Here are the two chains. Numbering is sequential along each one as shown, not an antibody scheme.

Target, an FMN reductase from Hyphomicrobiales (possibly one domain of it): MTDRPKLGVIVSSAREGRFADRVLAWTLKGLAADGRFDPEIIDPREYRVTLWHGDMQADDMSRLKATLDACAAFIVIAAEYNHSYPAAVKSLIDAGKTEWEAKPVAFVSYGGVSGGLRSVEALRLVFAELHAVTLRDTVSMAMPFQRMNENGELADGEMADRALALVLNRLEWWTSALSAARAATPYSLSAGGRSARG

Starting binder, a nanobody: EVQLQASGGGLVQAGGSLRLSCAASRSSESIIYSGWYRQAPGKQRELVASIFSMSYTEYPDSVKGRFAISRDNAENTVYLQMNSLKPEDTAVYYCNTITRRAREFWGQGTQVTVSS

The site combines a helical stretch from Asp21 to Ala32, strand residues Asp38 to Ile41, neighboring Arg45 and Glu46, and a loop from Asn149 to Glu153. It is greasy in the middle (Leu24, Ala25, Leu28) and rich in acids around that. Every structure and every outcome below was computed by a model; none was measured at the bench.

In the starting design, CDR1 and CDR2 covered the helix and the Asn149–Glu153 loop, while CDR3 lay along the strand. "The incumbent" means the best design so far, which at first was this one.

Trial 1 combined I32Y and Y33L in CDR1 with E58L in CDR2. Ile32 packed against target Leu28, Tyr33 only grazed Lys29 and Asn151, and Glu58 lay against Asn149 and Asn151. Should the three replacements be adopted, the prediction was that the target would be held more tightly, so they were carried forward. The pose shifted. Tyr32 hydrogen-bonded to Asp21 and packed on Leu24, Ala25, Leu28 and Ile41; Leu33 packed on Asn151 and Leu58 on Glu150. Binder Tyr37 also gained hydrogen bonds to Asn151 and Glu153. The broad aromatic ring at 32 probably suited the greasy helix face, though the trial doesn't separate the three changes.

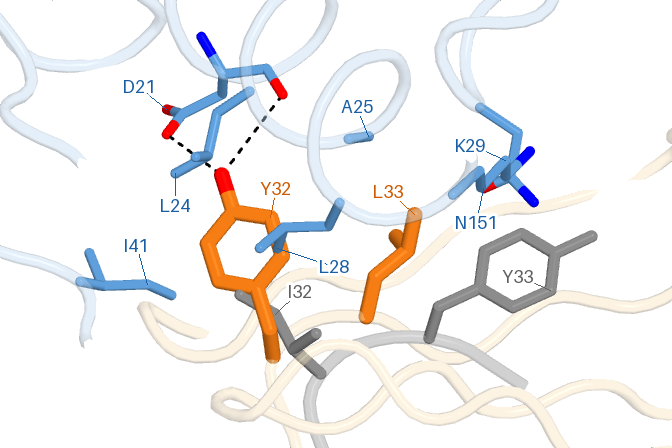
Close-up of I32Y and Y33L with target Asp21, Leu24, Ala25, Leu28, Lys29, Ile41 and Asn151; old side chains are gray, new ones orange, target residues blue. Throughout, dashed lines are the polar contacts of just the one model drawn; the text goes by what most predictions agree on, which may be fewer bonds.

Trial 2 paired F52Y in CDR2 with I98L in CDR3. Phe52 packed on Asp21, and Ile98 on Leu28 and Lys29. Upon these replacements, the complex was predicted to form more readily, and both were kept. Tyr52 still packed on Asp21 and added a hydrogen bond to the backbone of Glu150; Leu98 now reached Ala25 as well. The tyrosine's added polarity likely helped beside the loop, but leucine may share the credit.

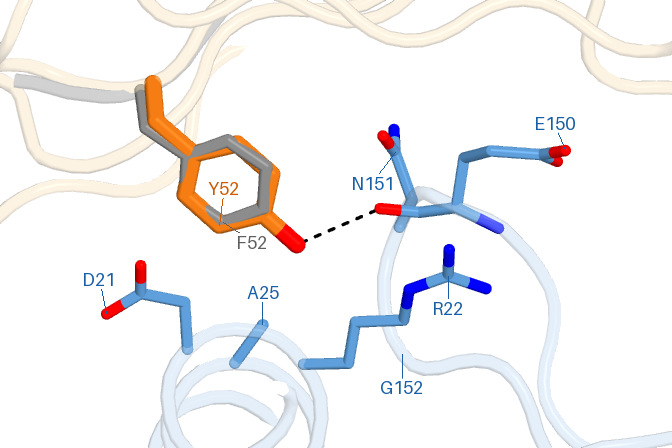
Close-up of F52Y with target Asp21, Arg22, Ala25, Glu150, Asn151 and Gly152.

Trial 3 brought Y56T in CDR2 together with R101K and A102G in CDR3. Tyr56 hardly met Gly17, Arg101 formed a salt bridge with Asp38 while sitting near Arg4, and Ala102 packed on Leu28, Leu31, Ala32 and Pro39. Binding outlook for the set: likely positive, by prediction, and it became the incumbent. Lys101 made salt bridges with both Asp38 and Glu40, packed on Pro39 and hydrogen-bonded to its backbone, despite nearby Lys6. Met54 gained packing on Arg45 and Glu46. Lysine's positive charge probably suited the two acids. Gly102 gave up most of its packing, and the contacts don't show what it or Thr56 contributed.

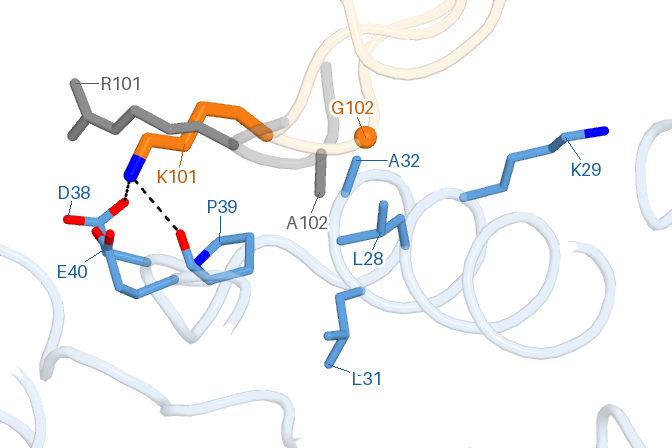
Close-up of R101K and A102G with target Leu28, Lys29, Leu31, Ala32, Asp38, Pro39 and Glu40.

Trial 4 tested Y32I, S50H and L98M. Tyr32 held Asp21 and the helix as described, Ser50 hydrogen-bonded to Asn151, and Leu98 packed on Ala25 and Lys29. Relative to the incumbent, the replacements were predicted to make the interaction much weaker, so the incumbent stayed. The model settled on no trustworthy placement, which leaves no new contacts to read. Losing the aromatic ring at 32 is one plausible cause.

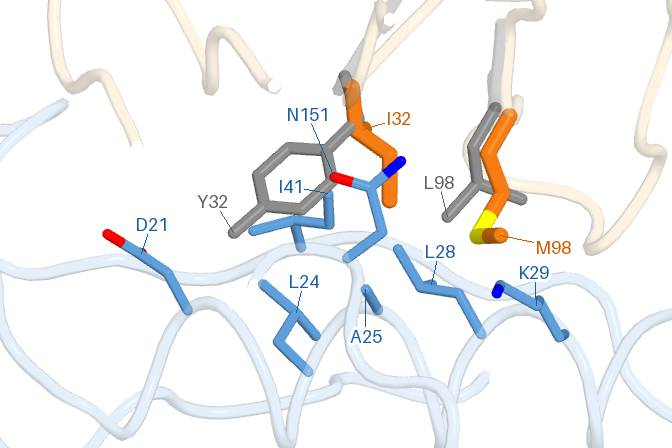
Close-up of Y32I and L98M, the variant laid onto the earlier design's pose, with target Asp21, Leu24, Ala25, Leu28, Lys29, Ile41 and Asn151.

Trial 5 joined Y52M to K101W. Tyr52 packed on Asp21 and bonded to the Glu150 backbone; Lys101 paired with Asp38 and Glu40. The predicted binding call against the target was a large loss, and neither replacement was kept. Again the pose was too uncertain to interpret. Tryptophan has no positive charge to offer those two acids, which may be part of the reason.

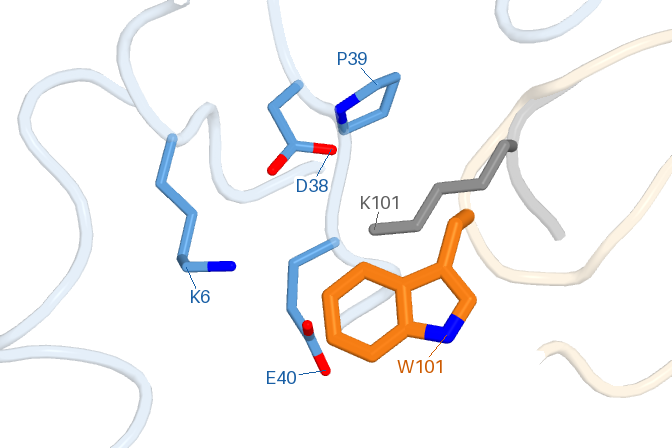
Close-up of K101W with target Lys6, Asp38, Pro39 and Glu40.

Trial 6 changed Y32N, L33I and S50R. Tyr32 covered the helix, Leu33 packed on Asn151, and Ser50 hydrogen-bonded to that same asparagine. Should these be adopted, the target was predicted to be held far more weakly; the incumbent stood. Asn32 kept only Ile41, and Ile33 merely brushed Asp21 and Ala25. Arg50 did gain packing on Glu150 and a hydrogen bond to its backbone. Small, polar asparagine probably couldn't replace the tyrosine's cover on the helix.

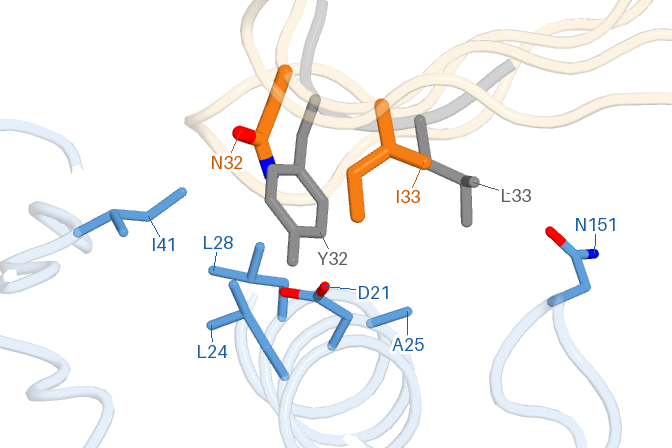
Close-up of Y32N and L33I with target Asp21, Leu24, Ala25, Leu28, Ile41 and Asn151.

Trial 7 put Y32W with S50R and L58P. The tyrosine and serine had the contacts just described, and Leu58 packed on Glu150. Upon these replacements, the complex was predicted to form less readily, and the incumbent was retained. Trp32 kept the helix packing but not the hydrogen bond to Asp21. Arg50 made a salt bridge with Glu150, yet Pro58 had no lasting contact and Tyr37 lost its hydrogen bonds to the loop. The lost loop contacts probably outweighed the new salt bridge.

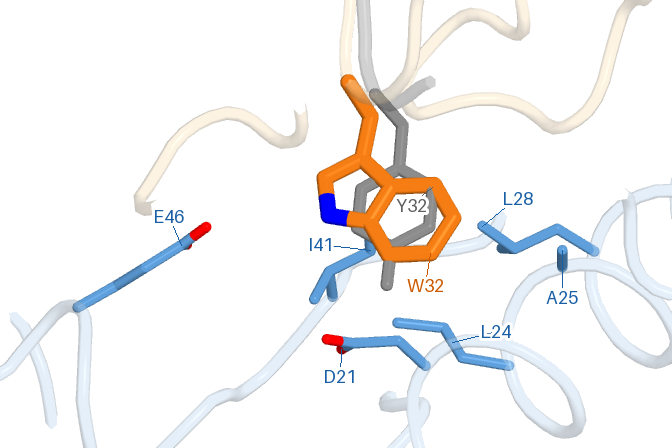
Close-up of Y32W with target Asp21, Leu24, Ala25, Leu28, Ile41 and Glu46.

Trial 8 made T56Q and G102I. Thr56 lightly touched Glu16, Gly17, Asp21 and Arg45; Gly102 sat just by Leu28, Lys29 and Ala32. Binding outlook: strongly negative, by prediction, so nothing changed in the incumbent. No dependable pose came out. Isoleucine's bulk may have crowded the spot the glycine left open.

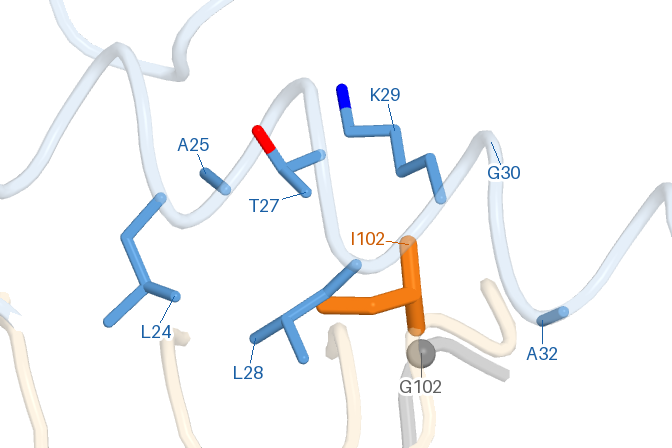
Close-up of G102I, the variant laid onto the earlier design's pose, with target Leu24, Ala25, Thr27, Leu28, Lys29, Gly30 and Ala32.

Trial 9 introduced M54Y, Y59K and G102V. Met54 packed on Arg45 and Glu46, Tyr59 hardly reached Glu150, and Gly102 was again the light neighbor of the helix. Relative to the incumbent, the interaction was predicted to be much weaker, and the set was dropped. Tyr54 added hydrogen bonds to the backbone of Arg45, Glu46 and Tyr47, and Val102 packed on Leu28, Pro39 and Ile41. But the pose moved, and Tyr32 left Asp21, Ala25 and Leu28 for Arg18 and Asp43. Bulk at 102 may have pushed the binder aside.

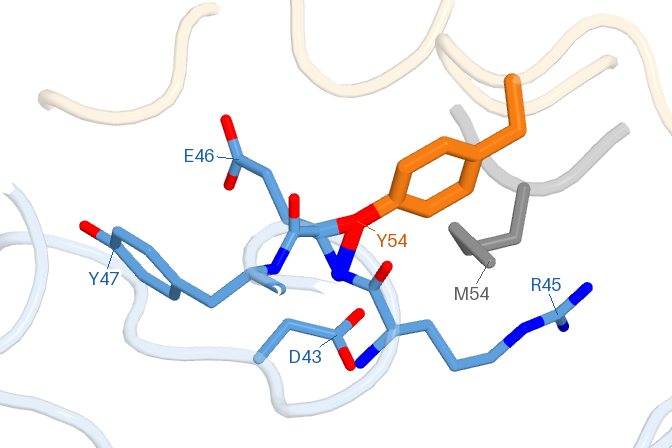
Close-up of M54Y, the old binder laid onto the new pose, with target Asp43, Arg45, Glu46 and Tyr47.

Trial 10 tried Y52R, T56I and G102N. Tyr52 held Asp21 and the Glu150 backbone, while Thr56 and Gly102 had only light contacts. The predicted binding call was a large loss, and the incumbent remained. The modelled complex was too unsure to supply contacts, and charge alone doesn't explain the result, since arginine would be opposite in charge to both nearby acids.

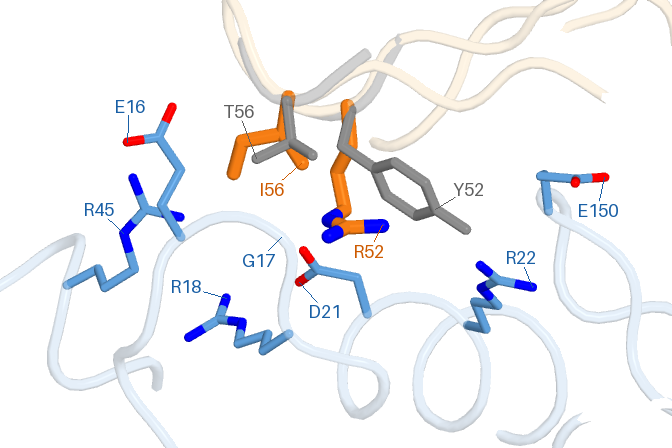
Close-up of Y52R and T56I, the variant laid onto the earlier design's pose, with target Glu16, Gly17, Arg18, Asp21, Arg22, Arg45 and Glu150.

Trial 11 swapped in S53I and T99I. Ser53 lightly met Glu46, and Thr99 lightly met Leu28. Should both be adopted, the target was predicted to be held far more weakly, so neither was. Ile53 packed on Glu46 and Ile99 grazed Ile41, but the pose shifted and Tyr32 again exchanged the helix for Arg18 and Asp43. A greasy side chain against charged Glu46 was probably a poor trade.

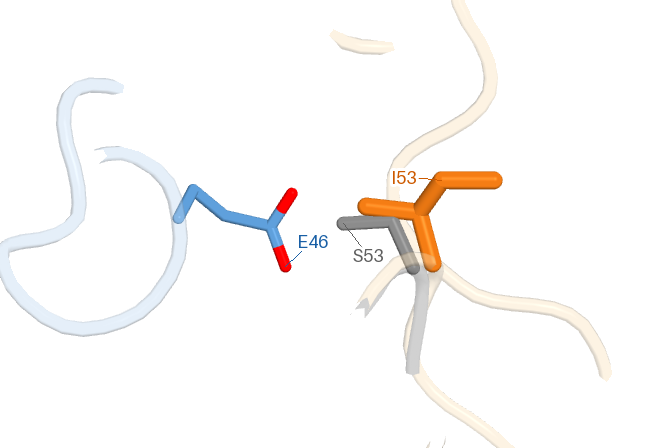
Close-up of S53I, the old binder laid onto the new pose, with target Glu46.

Trial 12 altered three CDR3 neighbors: R100F, K101L and G102I. Arg100 packed on Ile41 and formed a salt bridge with Glu46, Lys101 paired with Asp38 and Glu40, and Gly102 touched the helix lightly. Upon these replacements, the complex was predicted to form far less readily; the incumbent held its place. No reliable pose emerged. Two positive charges facing acids were gone, a likely contributor.

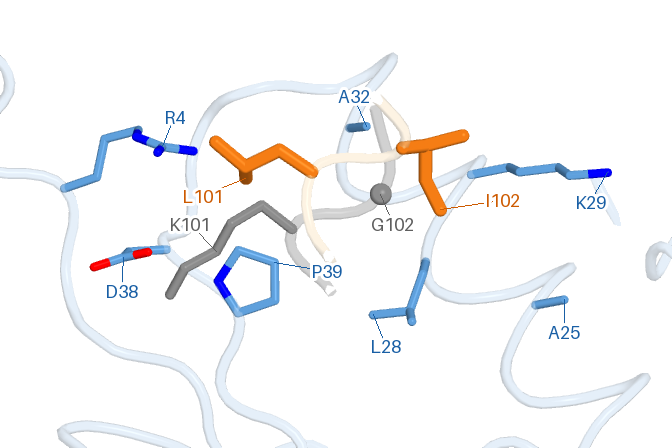
Close-up of K101L and G102I with target Arg4, Ala25, Leu28, Lys29, Ala32, Asp38 and Pro39.

Trial 13 combined L33V, M54I and L98Q. Leu33 packed on Asn151, Met54 on Arg45 and Glu46, and Leu98 on Ala25 and Lys29. Binding outlook: strongly negative, by prediction, and the incumbent was unchanged. The model offered no firm contacts. Polar glutamine was perhaps ill suited to the greasy surface by Ala25.

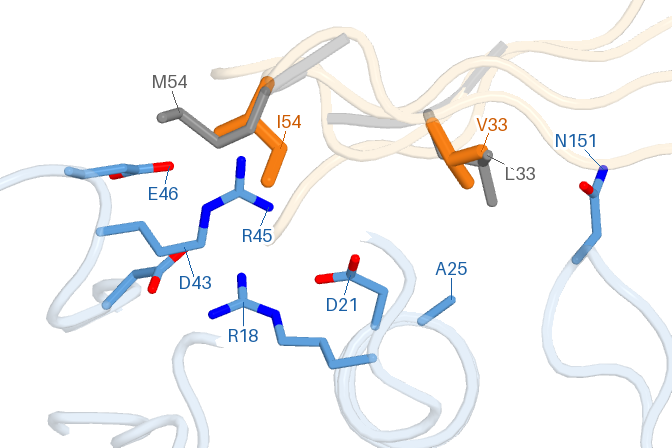
Close-up of M54I and L33V, the variant laid onto the earlier design's pose, with target Arg18, Asp21, Ala25, Asp43, Arg45, Glu46 and Asn151.

Trial 14 set L98E beside K101G, replacing the leucine on Ala25 and Lys29 and the lysine paired with Asp38 and Glu40. Relative to the incumbent, the interaction was predicted to be much weaker, and both were rejected. The pose couldn't be trusted. Glycine has no charge for the two acids, which probably mattered.

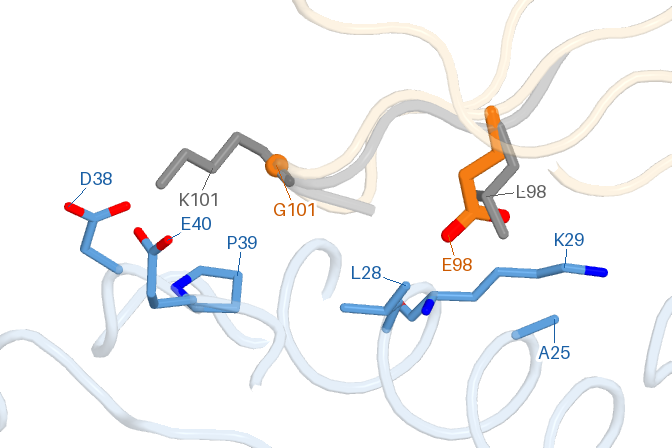
Close-up of K101G and L98E, the variant laid onto the earlier design's pose, with target Ala25, Leu28, Lys29, Asp38, Pro39 and Glu40.

Trial 15 comprised Y32F, M54R and S55G. Tyr32 bonded to Asp21 and packed on the helix, Met54 packed on Arg45 and Glu46, and Ser55 had no lasting contact. The predicted binding call was no real change, so the incumbent stayed. Phe32 kept Leu24, Ala25 and Leu28 without the hydrogen bond. Arg54 formed a salt bridge with Asp21 but sat near Arg18 and Arg45; Gly55 still touched nothing steadily. Gains and losses may simply have offset each other.

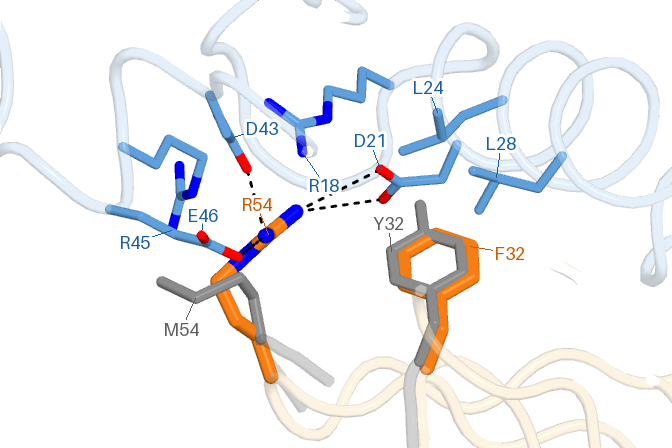
Close-up of Y32F and M54R with target Asp21, Leu24, Leu28, Asp43, Arg45 and Glu46.

Trial 16 grouped L33T, L98M and R100K. Leu33 packed on Asn151, Leu98 on Ala25 and Lys29, and Arg100 on Ile41 with its salt bridge to Glu46. Should they be adopted, the target was predicted to be held far more weakly, and they were not carried forward. Lys100 kept that salt bridge and added a hydrogen bond to Tyr47. However, Thr33 lost steady contact, Met98 only skimmed Leu28 and Ile41, and in a shifted pose Tyr32 gave up Asp21, Ala25 and Leu28. The lost packing probably cost more than lysine gained.

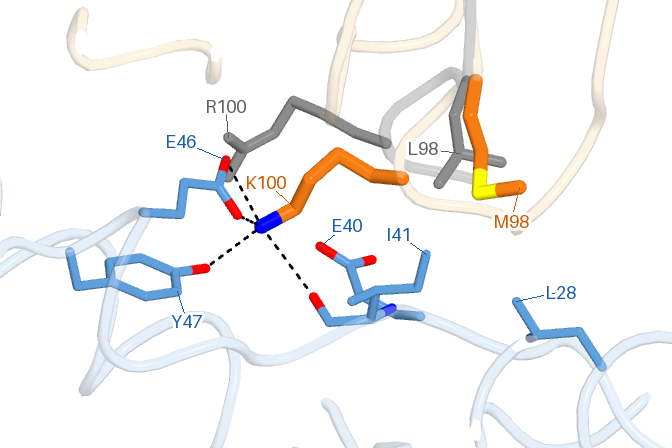
Close-up of R100K and L98M, the old binder laid onto the new pose, with target Leu28, Glu40, Ile41, Glu46 and Tyr47.

Trial 17 assembled Y52F, M54D and L58E. Tyr52 held Asp21 and the Glu150 backbone, Met54 packed on Arg45 and Glu46, and Leu58 packed on Glu150. Upon these replacements, the complex was predicted to form far less readily, leaving the incumbent in place. Phe52 lost the backbone hydrogen bond. Asp54 paired with Arg45 but sat near Asp21, and Glu58 paired with Arg22 but sat near Glu150. Extra negative charge beside the target's own acids is the likely problem.

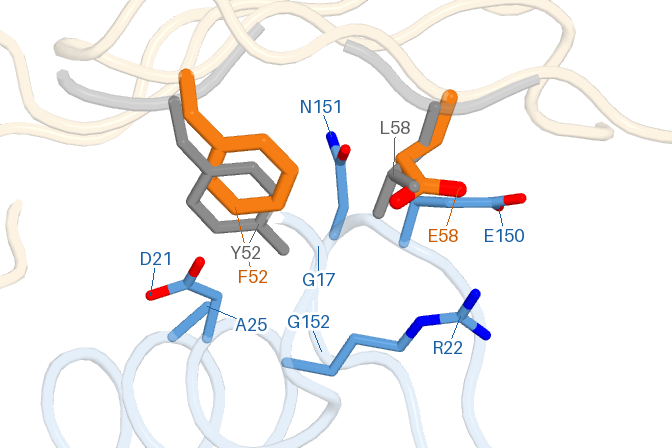
Close-up of Y52F and L58E with target Gly17, Asp21, Arg22, Ala25, Glu150, Asn151 and Gly152.

Trial 18 used Y32H, L33R and R100V. Tyr32 covered the helix, Leu33 packed on Asn151, and Arg100 paired with Glu46. Binding outlook: strongly negative, by prediction, and the incumbent stood. No pose was convincing enough to read. Valine can't provide the positive charge that faced Glu46, a plausible part of the loss.

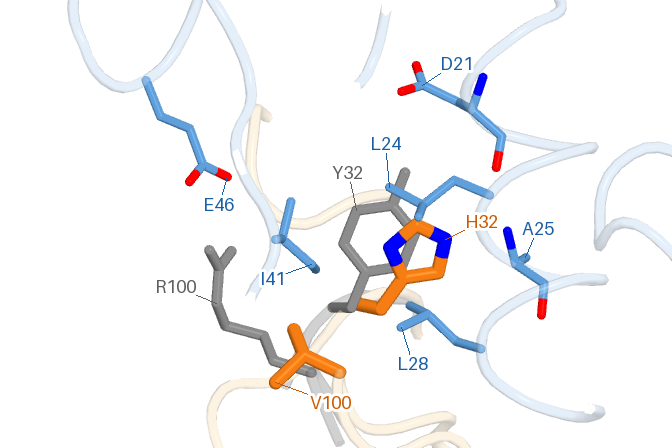
Close-up of Y32H and R100V, the variant laid onto the earlier design's pose, with target Asp21, Leu24, Ala25, Leu28, Ile41 and Glu46.

The overall best was therefore the design that came out of trial 3, predicted to bind far better than the start. It carries I32Y, Y33L, F52Y, Y56T, E58L, I98L, R101K and A102G: EVQLQASGGGLVQAGGSLRLSCAASRSSESIYLSGWYRQAPGKQRELVASIYSMSTTLYPDSVKGRFAISRDNAENTVYLQMNSLKPEDTAVYYCNTLTRKGREFWGQGTQVTVSS

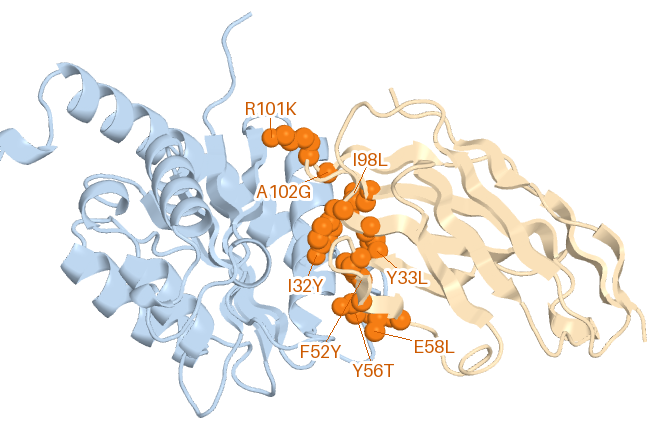
The whole final complex, target pale blue and binder pale orange, with the side chains that differ from the start as orange spheres.

So what does this target want? Replacements always came in groups, so these are leanings, not proofs. At 32, the predictions favor an aromatic side chain over the helix: tyrosine did best, phenylalanine came along in a neutral set, and the sets with isoleucine, asparagine, histidine or tryptophan lost. At 33 and 98, leucine is the safest choice; every set that replaced either one lost. At 52, tyrosine serves both Asp21 and the Glu150 backbone.

At 100 and 101, they favor positive charge toward Glu46, Asp38 and Glu40. Arginine is the better-supported choice at 100 and lysine at 101, and every set that removed either charge lost. Keep 102 tiny: glycine is favored, and isoleucine, valine and asparagine all appeared in losing sets. At 58, leucine is favored over proline or glutamate. Position 54 is looser, with methionine or arginine predicted to be acceptable, while aspartate looks risky. Threonine at 56 and serine at 50 are best left alone. Above all, avoid adding acids near Asp21 and Glu150, and be wary of new contacts that come at the cost of Tyr32's place on the helix.